Student: The target is an IrrE N-terminal-like domain-containing protein.

Target sequence: MEELEKLASQYGYKVLFFSPEFWGRAGVIDHVKKIIFVNAMADPITIKKVIYHELGHKDHNPANYDRLREKYELQANKAMLQNLVAEELKTVELQDFNILQFCQKYQLKESYYMDMLYSMLD

Starting nanobody sequence: EVQLLESGGGLVQPGGSLRLSCAASGFTFDDALMSWVRQAPGKGPEWVSGIVVSLGRTYYADSVQGRFTISRDNSKNTLYLQMNSLRAEDTAVYYCARVDFGGYDSSPLGNYIPSRGQGTLVTVSS

A model of the two together, with the target as the first chain:
Amino acid sequence: MEELEKLASQYGYKVLFFSPEFWGRAGVIDHVKKIIFVNAMADPITIKKVIYHELGHKDHNPANYDRLREKYELQANKAMLQNLVAEELKTVELQDFNILQFCQKYQLKESYYMDMLYSMLD
Amino acid sequence: EVQLLESGGGLVQPGGSLRLSCAASGFTFDDALMSWVRQAPGKGPEWVSGIVVSLGRTYYADSVQGRFTISRDNSKNTLYLQMNSLRAEDTAVYYCARVDFGGYDSSPLGNYIPSRGQGTLVTVSS
């Protein structure tokens, strides 16, 4: 947790936590105030995924969000995935990397992420 | 002191429309995450919609997507919810809420003190 806050601060972002009672999304980024808001009651894996995903939006233009939403979300998901893979490879050799086990560990839908993972590991 | 005052509720027929307002004071409105939360009789609270006030970026629960529109007027410190195509299941007390975040910048699990108003009743009935 402290490590993820340090990563966000390298890009000038604070991480603040909110109660899920009053917000129905796991995370939100505010580019103007430089804040990533994260659901306080999310499990640690979800918190990590949210922070990496929202950091993937750091270079996106908020004025284009509605028009480019699908593209921006795909880019943020890819950025999240790159960070998770990089973390995993610190403790797992590339030859031992199991995509299905990785998706299970990080609660990732295989049908959505499989092609991205295959490309990253090649 | 944070103050949130909802208004605009009432009785409306199915398919009708209402516009809710929330007058906000006691905090920097432009810095806030603001939301509408509703509570039907005998049910728990249900998040309806949210807005990043500084960006104007909006979010909706699946149950209201396409029918409700959240907005704000920063010059009046006011949050709005335009509700169209109302259904019986939309009957609830609607609360304007400031999504409180930790209050304390130093802790990811800091003290959360959510703020909401007294609510405004929306009844959708024939």

All structures and outcomes here are model predictions, with no experimental measurement behind them.

Numbering sequentially along each chain, what does L55S do in the binder's CDR2?

Tutor: The predicted effect is strongly positive. Leu55 lies against the target's Asp30, Val32 and Pro62, while serine touches only Pro62. Elsewhere, binder Ser54 now reaches target Val32, and binder Asp100 forms a backbone hydrogen bond with target Ser19. A small polar residue may let the loop settle better beside the target's charged Asp30. This design becomes the template, the basis for further replacements.

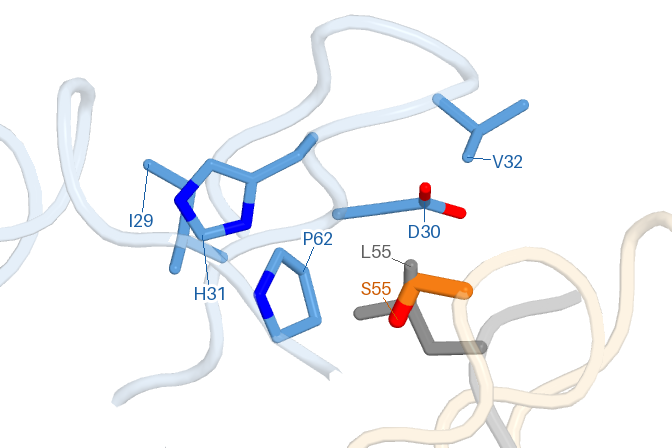
L55S near target Asp30, Val32 and Pro62, with the old side chain gray, the new one orange and target residues blue. Each close-up shows one of several predicted models, with close polar atoms joined by dashes; the text goes by what most predictions agree on, which may be fewer bonds.

Student: What about S35Y in CDR1?

Tutor: That design is far less likely to bind, by the model. Ser35 hydrogen-bonds to the backbone of target Phe22 and touches target Trp23. Tyrosine keeps the Trp23 contact but loses the bond, probably because its hydroxyl sits much farther out. Binder Ala97 also loses Phe22. The template keeps serine.

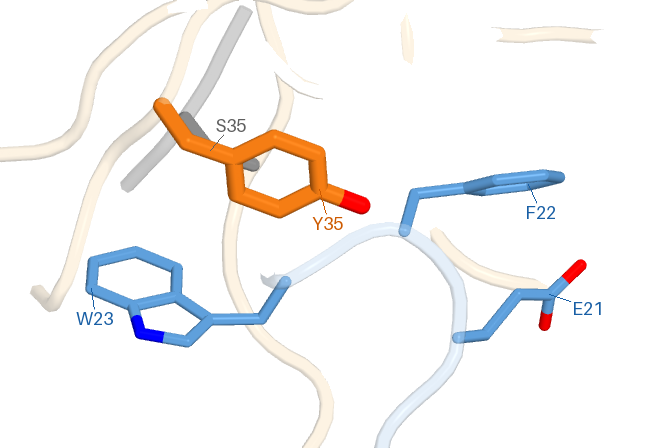
S35Y beside target Glu21, Phe22 and Trp23.

Student: And R98W in CDR3?

Tutor: The predicted effect is negative, so Arg98 stays. Arginine only grazes target Phe22, and tryptophan finds no lasting contact. However, the binder's neighbouring Val99 loses its packing against target Phe18 and Trp23, which suggests that the bulky ring disturbs the loop.

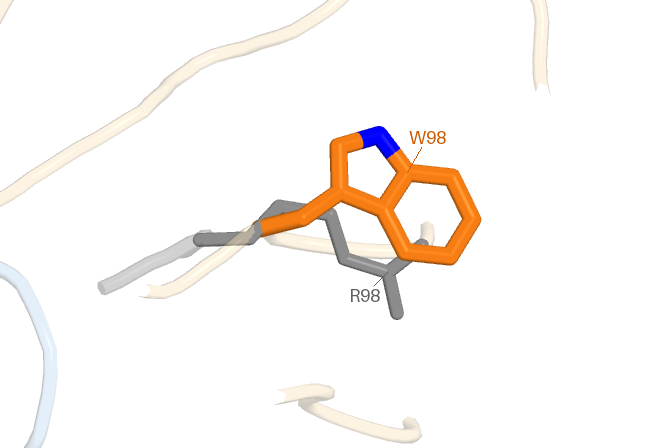
R98W, with no target residue near enough to be drawn.

Student: How does S35A+L109F fare, in CDR1 and CDR3?

Tutor: By the model, it is much less likely to bind than the template. Alanine still touches target Trp23 but has no hydroxyl for the backbone of target Phe22. Leu109 rests on the target's Ala40 and Met41, whereas phenylalanine keeps only Ala40. Either loss could matter, and this design cannot separate them.

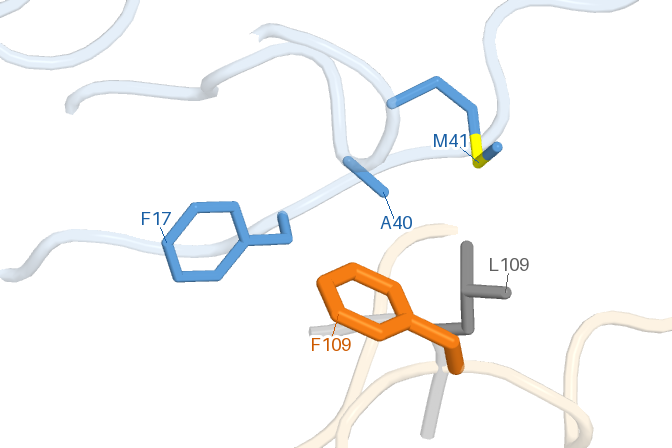
L109F with target Phe17, Ala40 and Met41.

Student: What happens with S55V+F101L, in CDR2 and CDR3?

Tutor: The pair has a large negative predicted effect. Val55 keeps target Pro62 and adds target Val32, as the starting leucine did. Phe101 spans the target's Leu16, Phe18 and Phe37, but Leu101 reaches only Phe37. Renewed bulk at 55, poorer coverage of the hydrophobic patch, or both may be responsible.

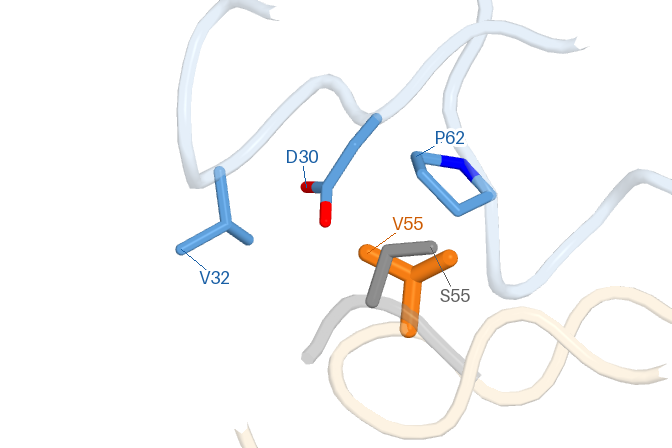
S55V near target Asp30, Val32 and Pro62.

Student: What does Y104N do in CDR3?

Tutor: The predicted effect is about neutral. Tyr104 leans on target Phe17, while asparagine makes no stable contact, so this aromatic pairing appears dispensable. The template is unchanged.

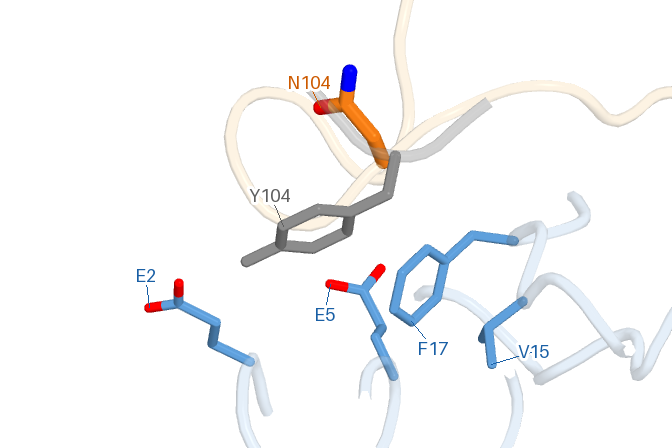
Y104N with target Glu2, Glu5, Val15 and Phe17.

Student: And S35I, back in CDR1?

Tutor: The model makes this design far less likely to bind. It yields no reliable placement on the target, so there are no new contacts to read. Isoleucine cannot supply serine's side-chain hydrogen bond to target Phe22, and its branched shape may also crowd the site.

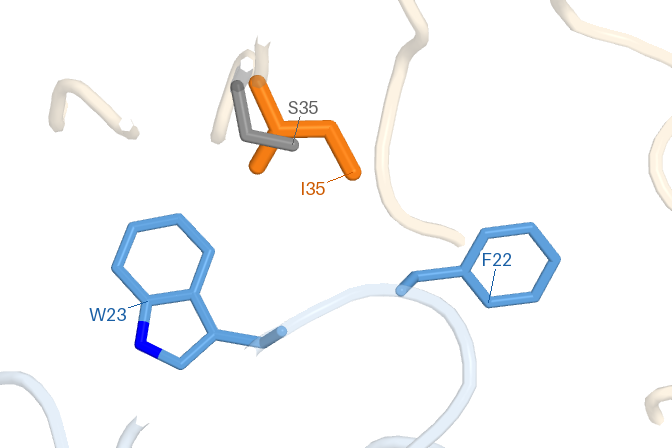
S35I beside target Phe22 and Trp23.

Student: How about P108Y in CDR3?

Tutor: It is about as likely to bind as the template, by the model. Proline's contact with target Ala40 disappears and tyrosine gains no steady partner, while binder Tyr59 picks up target Arg25. Position 108 seems to contribute little, and the replacement is not kept.

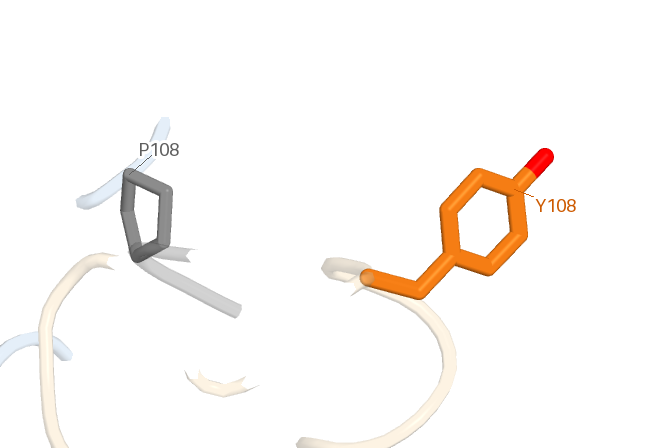
P108Y, with the old binder laid onto the new pose and no target residue close enough to draw.

Student: What comes of S35W+R57Y, in CDR1 and CDR2?

Tutor: A strongly negative predicted effect, with no trustworthy pose. In the template, Arg57 packs against and hydrogen-bonds to target Tyr65 and forms a salt bridge with target Glu73. Tyrosine lacks the charge for that bridge, and tryptophan puts a large ring where Ser35 meets the target's backbone. Both are plausible causes.

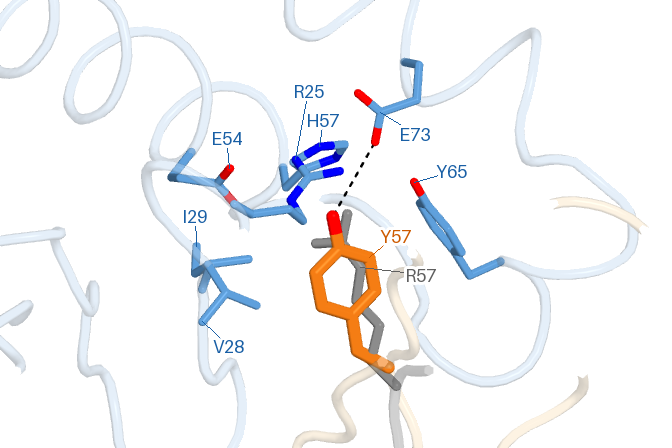
R57Y among target residues including Val28, Glu54, Tyr65 and Glu73.

Student: And D31Y+S115A, in CDR1 and CDR3?

Tutor: The prediction is essentially unchanged, and so is the template. Binder Asp31 forms a salt bridge with target Lys33, and tyrosine packs against that lysine instead, perhaps compensating. Residue 115 only brushes target Phe22 as either serine or alanine.

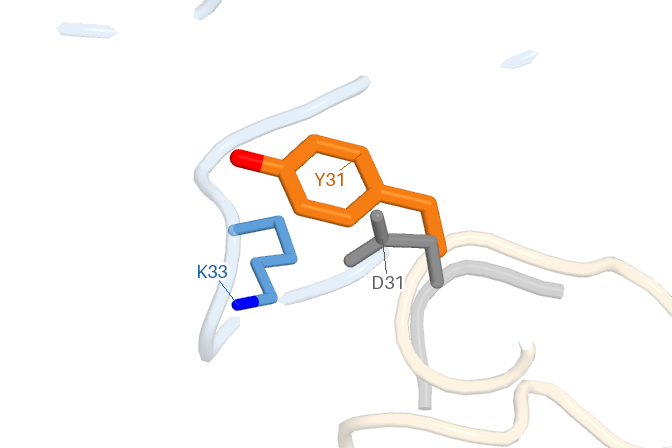
D31Y beside target Lys33.

Student: What does S35G do in CDR1?

Tutor: Binding becomes much less likely, by the model. Glycine loses both the hydrogen bond to target Phe22 and the contact with target Trp23. Farther away, binder Phe101 leaves target Leu16, and binder Gly102 loses its backbone bond to target Phe17. Crowding cannot explain this result, so the position seems to need a small side chain with a well-placed hydroxyl.

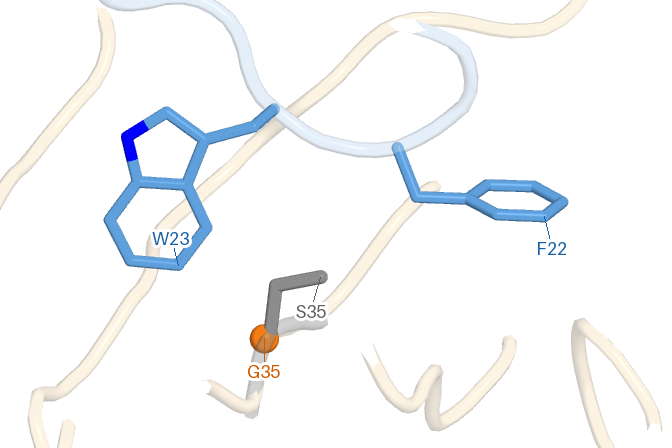
S35G with target Phe22 and Trp23.

Student: What about L33R in the same loop?

Tutor: Its predicted effect is large and negative. Leu33 sits against the target's Trp23 and Phe37, and with arginine the binder cannot be placed with confidence. Burying a charge between those aromatic rings is probably costly.

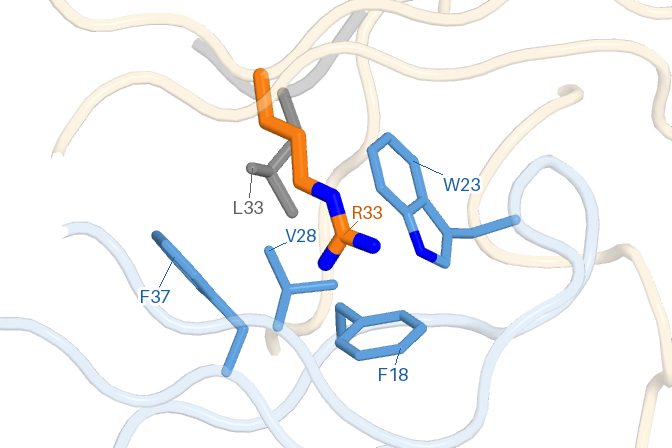
L33R laid onto the earlier design's pose, with target Phe18, Trp23, Val28 and Phe37.

Student: How does S54M fare in CDR2?

Tutor: It is less likely to bind, by the model. Ser54 hydrogen-bonds to target Asp30 and touches target Val32 and Lys33, whereas methionine retains only Val32. The binder's own Asp30 also loses its salt bridge to Lys33. A longer nonpolar chain seems a poor exchange for those polar contacts.

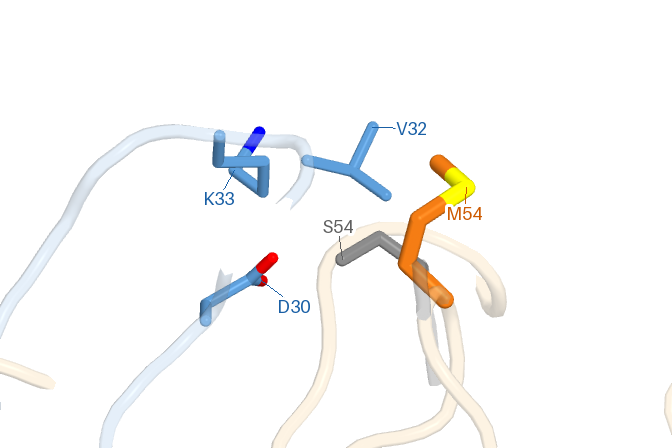
S54M near target Asp30, Val32 and Lys33.

Student: And Y104H in CDR3?

Tutor: The predicted effect is negligible. Histidine's ring lies against target Phe17, as tyrosine's does. Together with the asparagine result, this suggests a tolerant position. The template still carries only L55S.

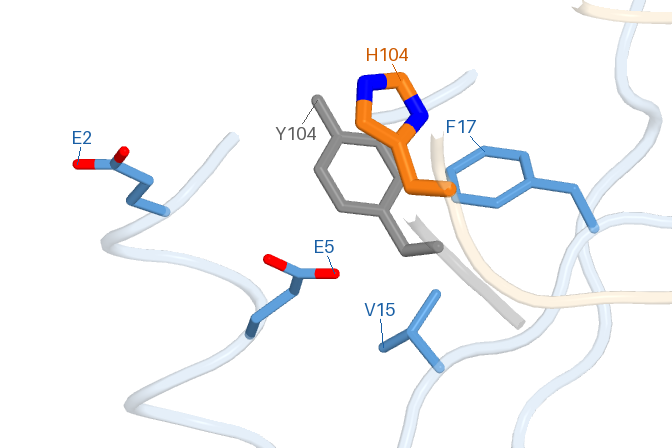
Y104H with target Glu2, Glu5, Val15 and Phe17.

Student: What happens with Y59L+P114N, in CDR2 and CDR3?

Tutor: This design is more likely to bind, by the model, and becomes the template. Tyr59 touches the target's Trp23 and Val28, while leucine touches Trp23 and Arg25. Asn114 preserves proline's packing against target Phe22, and its polar character allows new hydrogen bonds to target Ser19 and Glu21. Binder Val52 and Arg57 now reach Val28, and binder Asp62 forms a salt bridge with Arg25, although some contacts go, including binder Asp100's backbone bond to Ser19. The new polar bonds or the repacking around CDR2 could explain the gain, so neither replacement earns the credit alone.

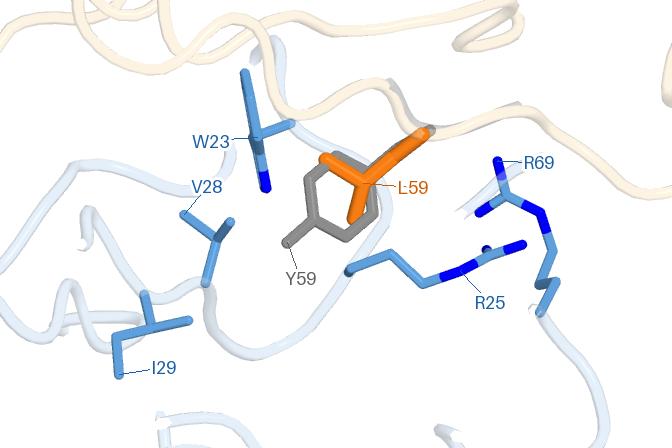
Y59L among target residues including Trp23, Arg25 and Val28.

Student: What does S54H do in this template's CDR2?

Tutor: The predicted effect is strongly negative. Histidine holds none of serine's contacts with the target's Asp30, Val32 and Lys33, and the binder adopts a different pose. As with methionine, a larger side chain seems unable to reproduce serine's close hydrogen bond.

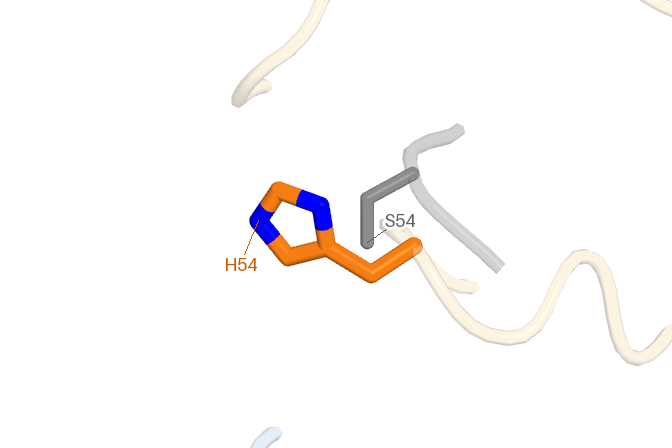
S54H, with the old binder laid onto the new pose and no target residue close enough to draw.

Student: And L33K+R57W, in CDR1 and CDR2?

Tutor: By the model, this design is far less likely to bind, and no dependable pose emerges. Lysine brings a charge to Leu33's place against target Trp23 and Phe37. Tryptophan removes the charge that Arg57 uses to pair with target Glu54 and Glu73 in this template. L33R makes the lysine a reasonable suspect, but each replacement's share is unknown.

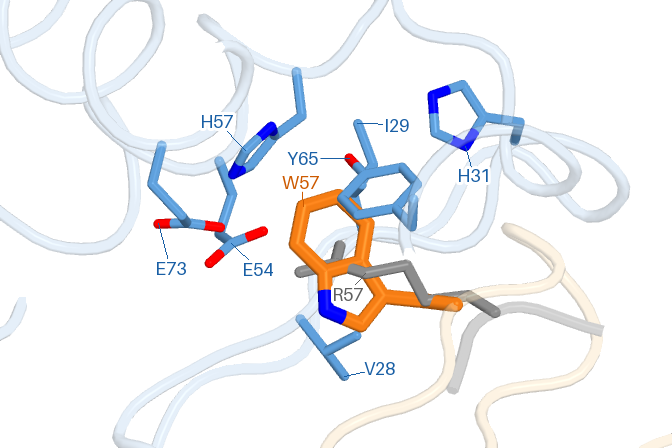
R57W laid onto the earlier design's pose, with target residues including Val28, Glu54, Tyr65 and Glu73.

Student: Which design ranks highest overall?

Tutor: The one carrying L55S+Y59L+P114N. By the model, it is far more likely to bind than the starting nanobody, and its interface is predicted with confidence.

Its sequence: EVQLLESGGGLVQPGGSLRLSCAASGFTFDDALMSWVRQAPGKGPEWVSGIVVSSGRTLYADSVQGRFTISRDNSKNTLYLQMNSLRAEDTAVYYCARVDFGGYDSSPLGNYINSRGQGTLVTVSS

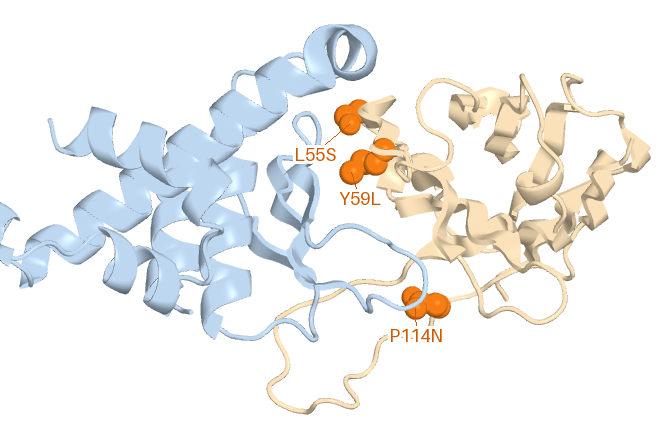
The whole final complex, with the target pale blue, the binder pale orange and the side chains of L55S+Y59L+P114N as orange spheres.

Student: What does this target want from a binder?

Tutor: The predictions favor hydrophobic cover for the target's Phe18, Phe22, Trp23 and Phe37, supplied by binder Leu33, Val99 and Phe101 with help from framework Val37 and Trp47. Alongside it, they favor short hydrogen-bonding side chains: binder Ser35 for the backbone of target Phe22, and binder Ser54 for target Asp30. Serine also does much better than leucine at binder position 55.

Binder Arg57 appears well suited to the target's Glu54, Tyr65 and Glu73, although its replacements, like that of Phe101, come only in pairs. Binder Leu59 and Asn114 are favored together, combining packing with hydrogen bonds along the target's loop from Ser19 to Arg25. Binder positions 31, 104, 108 and 115 tolerate the replacements tried.

On the binder, the predictions argue against a positive charge at 33, enlarging or removing the side chain at 35, bulk at 54 or 55, and tryptophan at 98. Overall, they favor nonpolar side chains on the target's aromatic surface and small polar ones where the fit appears tight.